Side-chain replacements in an antibody against a carrier domain protein

The target is a carrier domain-containing protein from Actinomycetes: MTEASWPERFEAVLRSLIPLLPADEPLAPDLKLQQAGLDSLATVNLLIELEDTFDITFPDEMLKASTVSTPAALWATLDGLIALSGDRSGRG

The starting antibody Fv, numbered sequentially along each chain, is: VH: EVQLVESGGGLVQPGGSLRLSCAASGFDIEYSFMHWVRQAPGKGLEWVASIIPVPGLTSYADSVKGRFTISADTSKNTAYLQMNSLRAEDTAVYYCARAEIYYDGDDYGRRFYWGQGTLVTVSS VL: DIQMTQSPSSLSASVGDRVTITCRASQSIGNYLAWYQQKPGKAPKLLIYSASSLQSGVPSRFSGSRSGTDFTLTISSLQPEDFATYYCQQSKKIPLTFGQGTKVEIK

Here is the predicted structure of the unmutated complex.
């Protein structure tokens, strides 16, 4: 419980899209998600599910391989989008 | 131990430029939410700008948009604030701050660590 | 943007007094509120995060509480080192916003 780098609901969504990762294996921040089984279809589903779970929208410029390369990279992007959600006309 | 050390403050004339640095140690800034917050003499705290170096997400206060640029060099573990077209009202102590995530089950929040500040004086 | 309205702007108190400072958010911020102490020439020092969680190394005479969008910092028995300016800060959304501050003075 004390080692978490992200909320449990982020981890639950991510694990649901990489079922080959054992349930008792920690989700490492630097895990290469494609090597762990995150294919193109699972990536689309992951992003849709995160948008719904956190009530955000990924901008088109963030729909790239580096955004979903590792759990740390994905969470950092998501944390930023969560903080910026709302009326952001001309803000970023 | 987490440390943030600001530098680059000084006296500058209106219309001038300064570049502030925030050297970080004890953590990697690559995926950290980094902030600049300023405090004019005798006044309260005002957020200025924020960056997550990867993916390069930035945001600025309306009062500094178009004049200030926040950036980071992850190889040097350092964030920067480039301040152009400085005005007298930009006079302040500038603090660098890092948001640390704290976790509460399904939810999370941010806890801030601050540097010591660097003084910027914009005066004729 | 989320506005933080802090009161009072200043207060006078004696050592040993119970001091209460309030902060109200213009919209729901859950527990995403911090309290800081600041002394002249120093950076803000974190006292309370998550509305009521005491930061490590902060004396137990400091406490925080929440009722809806109203937040309270309490110093149960004021000490000489507690004369300072106190700020609340919401950490839910960018732009980060702070209360206007409360200066706690002797007497």
């Amino acid at each position: 419980m004390t080692e978490a780098s992200w909320p449990e609901r982020f981890e639950a969504v991510l694990r649901s899209l990489i079922p080959l990762l054992p349930a008792d294996e920690p989700l490492a921040p630097d895990l290469k998600l494609q090597q762990a089984g995150l294919d193109s279809l699972a990536t689309v589903n992951l992003l849709i599910e995160l948008e719904d779970t956190f009530d955000i929208t990924f901008p088109d410029e963030m729909l790239k391989a580096s955004t979903v390369s590792t759990p740390a990279a994905l969470w950092a992007t998501l944390d930023g989008l969560i903080a910026l959600s709302g009326d952001r006309s001309g803000r970023g | 131990e987490v440390q943030l050390v600001e530098s680059g403050g000084g006296l500058v004339q209106p219309g001038g430029s300064l570049r502030l640095s925030c050297a970080a140690s004890g953590f990697d800034i690559e995926y950290s939410f980094m902030h600049w917050v300023r405090q004019a003499p005798g006044k309260g705290l005002e957020w200025v700008a924020s960056i997550i170096p990867v993916p390069g997400l930035t945001s600025y206060a309306d009062s500094v948009k178009g004049r200030f640029t926040i950036s980071a060099d992850t190889s040097k573990n350092t964030a920067y604030l480039q301040m152009n077209s400085l005005r007298a009202e930009d006079t302040a102590v500038y603090y660098c701050a890092r948001a640390e995530i704290y976790y509460d089950g399904d939810d999370y929040g941010r806890r801030f660590y601050w540097g010591q500040g660097t003084l910027v004086t914009v005066s004729s | 943007d989320i506005q933080m309205t802090q009161s009072p702007s200043s207060l006078s108190a004696s050592v040993g007094d119970r001091v209460t400072i309030t902060c109200r958010a213009s919209q729901s911020i859950g527990n995403y509120l911090a309290w800081y102490q600041q002394k002249p020439g120093k950076a803000p020092k974190l006292l309370i995060y998550s509305a009521s969680s005491l930061q490590s190394g902060v004396p137990s005479r400091f406490s925080g509480s929440r009722s809806g969008t109203d937040f309270t910092l309490t110093i149960s028995s004021l000490q000489p080192e507690d004369f300072a300016t106190y700020y609340c800060q919401q950490s839910k959304k960018i732009p980060l916003t702070f209360g206007q501050g409360t200066k706690v003075e002797i007497k």

All structures and effects on binding here are computed predictions, not measurements.

The first mutant combines heavy Ile101Tyr and Asp104Tyr in CDR-H3. Ile101 rests against target Asp79, while Asp104 has no lasting contact. The pair is expected to hurt binding, so the starting design remains the incumbent, the best so far. The model cannot place this mutant reliably, and neither tyrosine can be blamed separately.

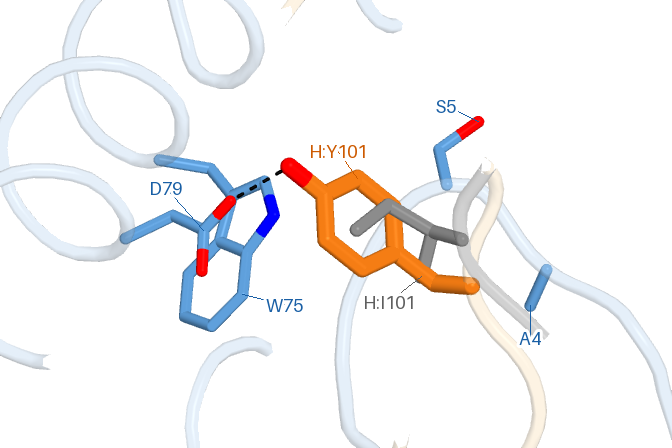
Heavy Ile101Tyr near target Trp75 and Asp79, with the old side chain gray, the new one orange and target residues blue. These views use one predicted model apiece and draw its polar contacts as dashes; a bond that most other predictions lack is treated as absent in the text.

Heavy Tyr103Phe, Gly105Ser and Tyr108Leu alter the same loop. Tyr103 lies against target Ala4, Trp6 and Pro7, and Gly105 forms a backbone hydrogen bond with target Glu8. Tyr108 touches target Pro7, Trp75 and Ile82 and hydrogen-bonds to Asp79. These replacements are expected to hurt badly, and the binding position becomes uncertain. One possible cost is that leucine offers neither a broad ring nor a hydrogen-bonding group.

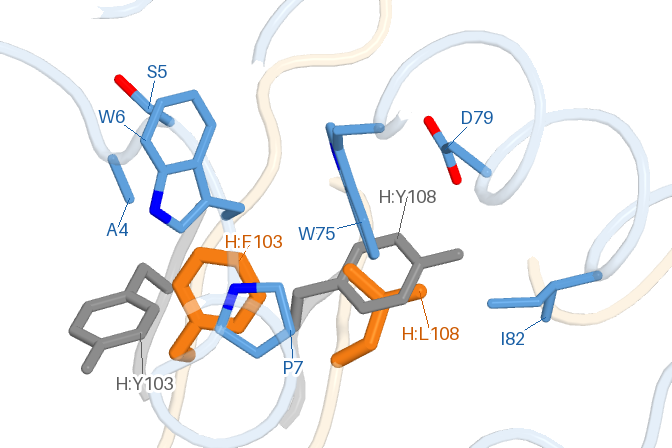
Heavy Tyr103Phe and Tyr108Leu with target Trp6, Pro7, Trp75 and Asp79.

The next mutant carries heavy Ile52Thr, Asp104Tyr and Arg110Tyr. Ile52, in CDR-H2, touches target Ala76, Asp104 has no steady partner, and Arg110 makes a salt bridge and a hydrogen bond with target Asp79. The combination is expected to hurt severely. No dependable complex emerges, though the smaller, more polar threonine may cover the alanine poorly.

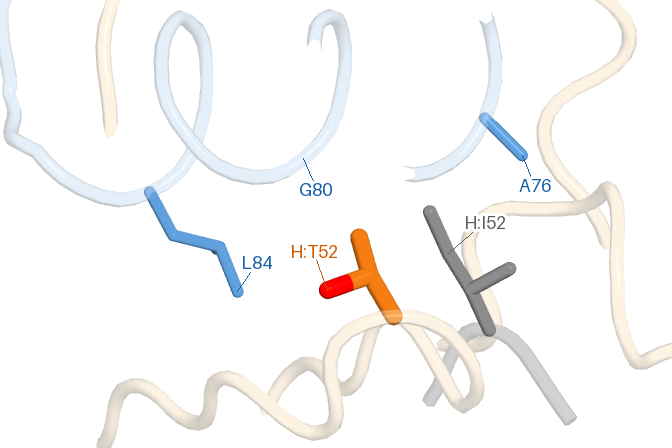
Heavy Ile52Thr with target Ala76, Gly80 and Leu84.

Heavy Phe33His and Pro55Ala change residues facing a target helix. Phe33, in CDR-H1, covers target Gly80 and Ala83, and Pro55, in CDR-H2, touches target Thr77. Together they are expected to hurt, and the placement is unresolved. Glycine and alanine leave a flat, nonpolar patch that plausibly suits phenylalanine better than histidine.

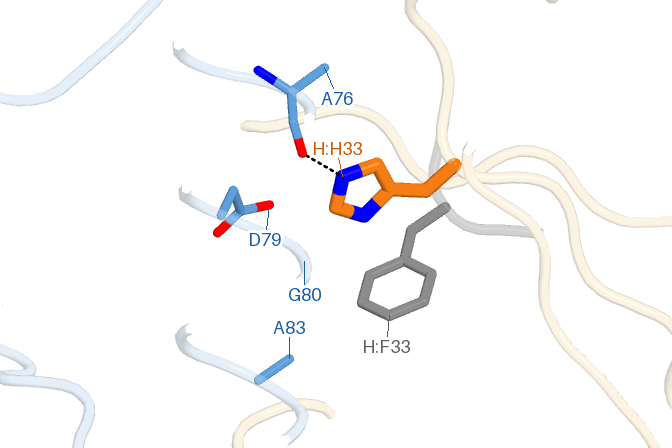
Heavy Phe33His with target Asp79, Gly80 and Ala83.

Heavy Gly56Glu adds a charge where there is no steady contact, while heavy Arg110Tyr removes the salt bridge to target Asp79. This pairing is expected to hurt, and the starting design stays. Without a trustworthy structure, it is unclear whether either new side chain finds a partner.

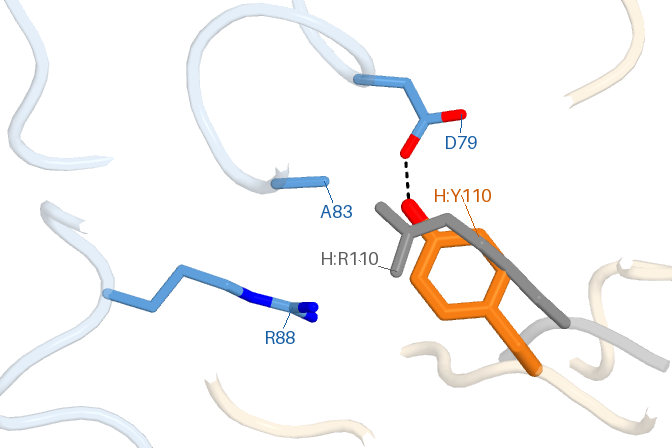
Heavy Arg110Tyr with target Asp79, Ala83 and Arg88.

Another mutant joins heavy Tyr31Val, Leu57Arg and Tyr108Val. Tyr31 spans target Ala72, Ala73 and Ala76, Leu57 nestles against target Met62, Gly80 and Leu84, and Tyr108 reaches from target Pro7 to Ile82. The set is expected to hurt greatly, leaving no reliable fit. Shrinking both aromatic side chains and putting a charge on a hydrophobic patch could each contribute.

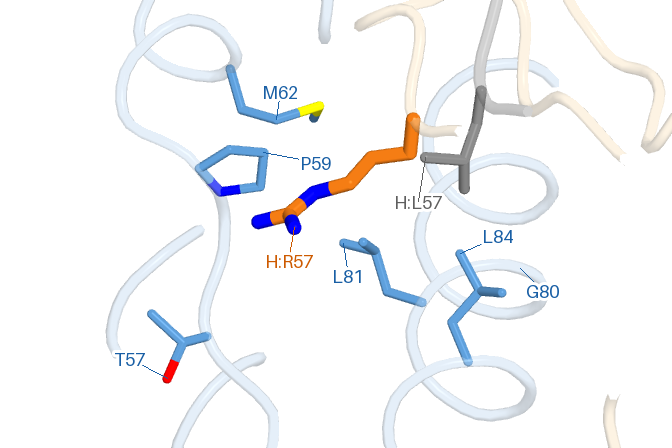
Heavy Leu57Arg with target Met62, Gly80, Leu81 and Leu84.

Heavy Asp106Glu and Asp107Gly are neighbors in CDR-H3. Asp106 sits near the like charge of target Glu8 and has a backbone hydrogen bond to target Arg9, while Asp107 only grazes target Pro7. The change is expected to hurt a great deal. The placement is doubtful, but glutamate keeps the unfavorable charge and glycine may loosen the loop.

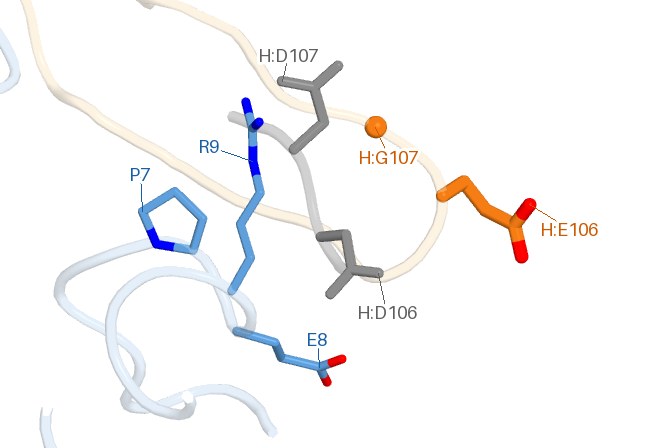
Heavy Asp106Glu and Asp107Gly, laid onto the earlier design's pose, with target Pro7, Glu8 and Arg9.

Heavy Pro55Ala and Ile101Tyr now appear together, replacing the residues that touch target Thr77 and Asp79, respectively. The pair is expected to help greatly, and this mutant becomes the incumbent. Ala55 keeps the Thr77 contact and gains a backbone hydrogen bond to target Lys64, perhaps because removing the proline ring lets the loop adjust. Tyr101 still lies against Asp79 and now hydrogen-bonds to it, which isoleucine's side chain cannot do. Elsewhere, heavy Val54 gains target Ala73 and heavy Arg110 gains target Ala83, while heavy Tyr31 loses target Ala76. Each replacement appeared earlier in a poorer mutant with a different partner, so the credit belongs to the pair.

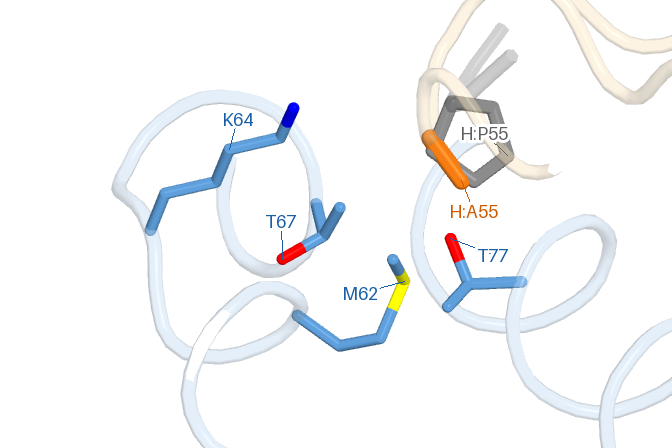
Heavy Pro55Ala with target Met62, Lys64, Thr67 and Thr77.

On this incumbent, heavy Val54Ala trims the residue touching target Ala73, and heavy Leu57Arg changes the one against target Gly80 and Leu84. They are expected to hurt markedly, with no convincing placement. Both mutants carrying Arg57 fare badly, which suggests that this patch prefers a hydrophobic partner, although arginine is never tried alone.

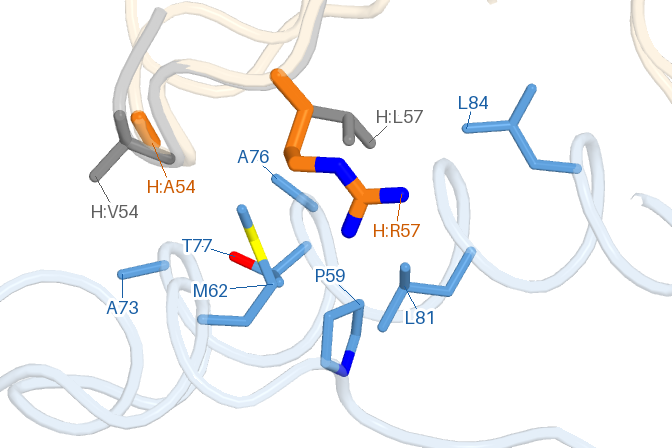
Heavy Leu57Arg and Val54Ala, laid onto the earlier design's pose, with target Met62, Ala73 and Leu84.

Heavy Ile52Thr returns with heavy Arg110Phe. Ile52 touches target Ala76, and Arg110 bonds to target Asp79 and leans on Ala83. These two are expected to hurt badly. The complex is uncertain, but phenylalanine offers the aspartate neither a charge nor a hydrogen bond, and threonine again reduces the nonpolar surface.

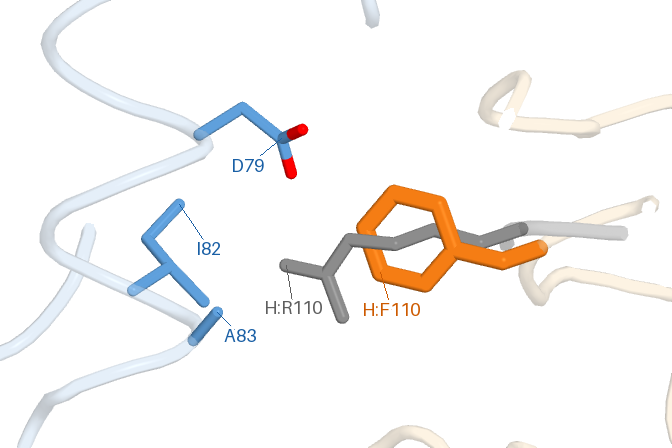
Heavy Arg110Phe, laid onto the earlier design's pose, with target Asp79, Ile82 and Ala83.

Heavy Phe33His, Asp104Tyr and Arg110Tyr replace the ring over target Gly80 and Ala83, an aspartate with no regular partner, and the arginine paired with target Asp79. The trio is expected to hurt severely, and its position on the target is unsettled. The polar histidine is again a suspect.

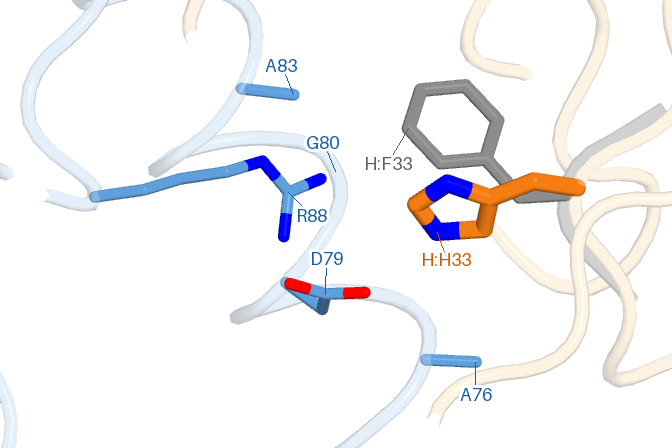
Heavy Phe33His with target Ala76, Gly80 and Ala83.

Heavy Phe33Leu and Gly105Ser come with light Lys93Arg. Phe33 covers target Gly80 and Ala83, Gly105 bonds to the backbone of target Glu8, and Lys93, in CDR-L3, hydrogen-bonds to target Ile82 and Ser85. Mild as they look, the replacements are expected to hurt considerably. No clear structure explains why, though leucine lacks a flat face and serine restricts the backbone more than glycine does.

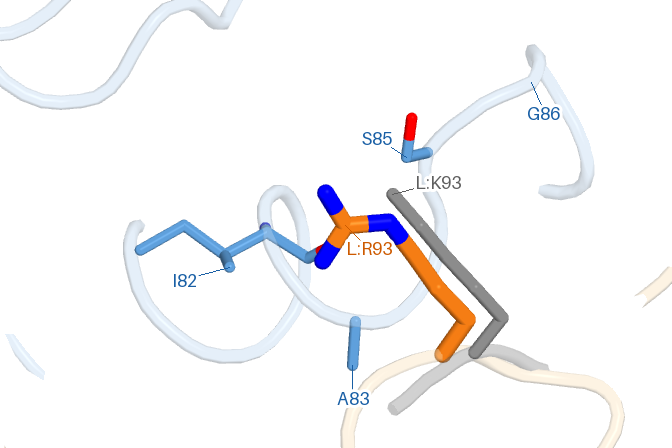
Light Lys93Arg with target Ile82, Ala83, Ser85 and Gly86.

The next mutant has heavy Gly56Ser, Ser59Leu and Arg110Tyr. Gly56 now just brushes target Lys64, Ser59 skims target Leu84, and Arg110 holds its salt bridge to target Asp79. This mutant is expected to hurt, so the incumbent stands. The antibody shifts: Ser56 hydrogen-bonds to Lys64, Leu59 meets Leu84, and Tyr110 rests on Asp79 and hydrogen-bonds to it. Heavy Tyr101 leaves Asp79 for target Trp6, Pro7 and Trp75, and heavy Tyr103 loses target Ala4. The new contacts may not repay the lost salt bridge.

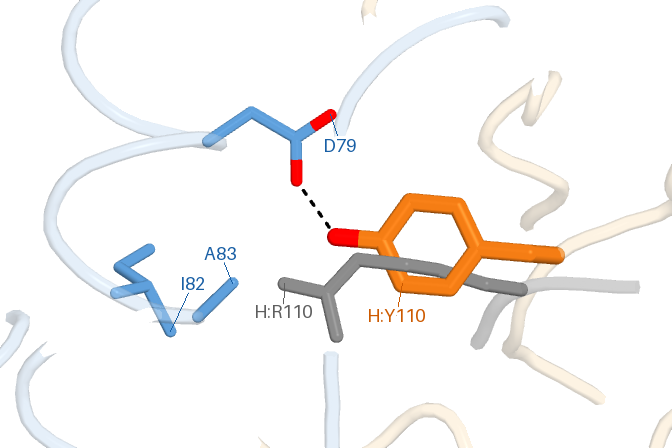
Heavy Arg110Tyr with target Asp79, Ile82 and Ala83.

Heavy Tyr31Phe, Val54Ala and Tyr108Arg touch all three heavy loops. Tyr31 lies on target Ala72 and Ala73, Val54 on Ala73, and Tyr108 on target Pro7, Trp75, Asp79 and Ile82. They are expected to hurt greatly, and no firm placement results. Arginine could pair with the aspartate in principle, but may fit the nonpolar surroundings poorly.

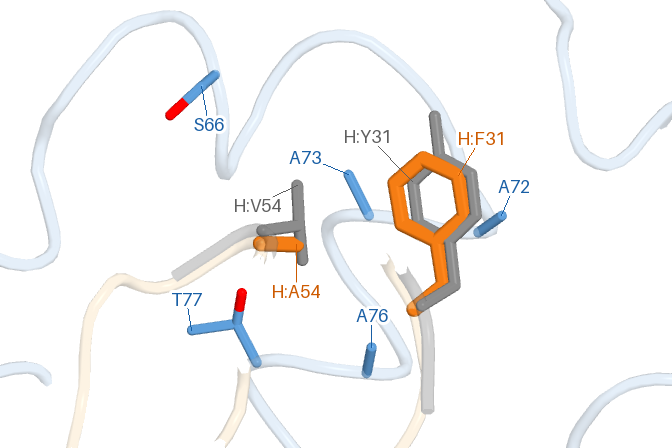
Heavy Tyr31Phe and Val54Ala, laid onto the earlier design's pose, with target Ala72, Ala73 and Ala76.

Heavy Leu57Tyr and Asp106Gln are combined with light Lys93Leu. Leu57 touches target Gly80 and Leu84, Asp106 hydrogen-bonds to target Arg9 near Glu8, and Lys93 bonds to target Ile82 and Ser85. Taken together, they are expected to hurt badly. With the complex poorly defined, crowding by tyrosine and the loss of lysine's hydrogen bonds are only possibilities.

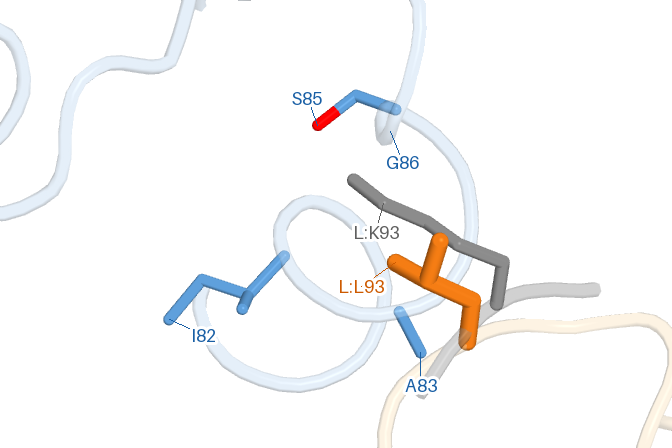
Light Lys93Leu with target Ile82, Ala83, Ser85 and Gly86.

Heavy Gly56Glu, Asp104Tyr and Arg110Tyr replace the glycine beside target Lys64, the unengaged aspartate, and the arginine bridging to target Asp79. The combination is expected to help, and it becomes the incumbent. Glu56 forms a salt bridge with Lys64, Tyr104 lies along target Met1, Thr2 and Glu3, and Tyr110 touches and hydrogen-bonds to Asp79. The antibody shifts, bringing heavy Tyr101 onto target Trp6, Pro7 and Trp75. Tyr101 gives up its hydrogen bond to Asp79, and heavy Tyr103 loses target Ser5. The Gly56Ser mutant rearranged similarly, so the new salt bridge, the Tyr104 contacts or the absence of Leu59 may make the difference. All three replacements appeared in poorer mutants, so their value seems to depend on their company.

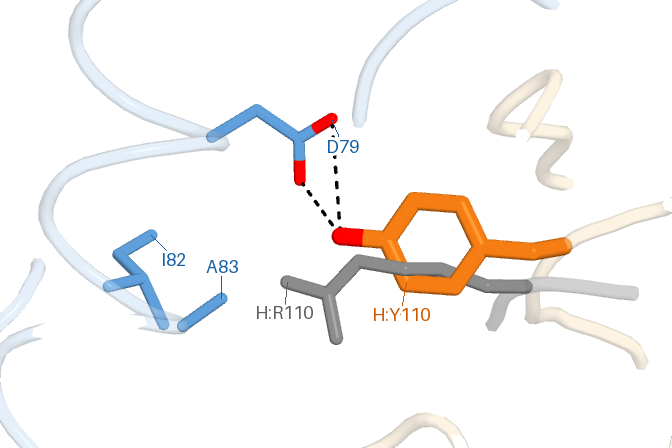
Heavy Arg110Tyr with target Asp79, Ile82 and Ala83.

The best design overall carries heavy Pro55Ala, Gly56Glu, Ile101Tyr, Asp104Tyr and Arg110Tyr. It has a confidently modelled interface and is predicted to bind far better than the start: VH: EVQLVESGGGLVQPGGSLRLSCAASGFDIEYSFMHWVRQAPGKGLEWVASIIPVAELTSYADSVKGRFTISADTSKNTAYLQMNSLRAEDTAVYYCARAEYYYYGDDYGYRFYWGQGTLVTVSS VL: DIQMTQSPSSLSASVGDRVTITCRASQSIGNYLAWYQQKPGKAPKLLIYSASSLQSGVPSRFSGSRSGTDFTLTISSLQPEDFATYYCQQSKKIPLTFGQGTKVEIK

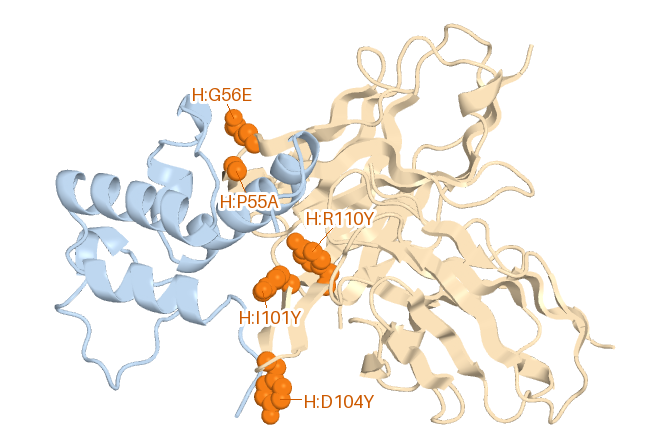
The final complex, with the target pale blue, the binder pale orange and side chains that differ from the start as orange spheres.

The predictions favor nonpolar cover for the target's helical face from Ala72 to Leu84. Heavy Tyr31 and Phe33 lay rings over its small residues, while heavy Ile52, Val54, Ala55 and Leu57 and light Ile94 supply aliphatic contacts. Around this face, they favor an acid at heavy 56 for target Lys64 and a hydrogen-bond donor at heavy 110 for target Asp79. The target's N-terminal stretch and Trp75 take the tyrosines at heavy 101 to 104, with heavy Arg111 pairing with target Glu3.

The predictions disfavor mutants that shrink the side chains on the helical face or make them polar or charged, although Ala55 is an exception. Mutants replacing heavy Gly105, Asp106 or Tyr108 or light Lys93 also fare badly, though those heavy residues make no steady contact in the final complex. Since no replacement is tried alone, these preferences apply to combinations, and a replacement from a poor mutant can still belong in a better one.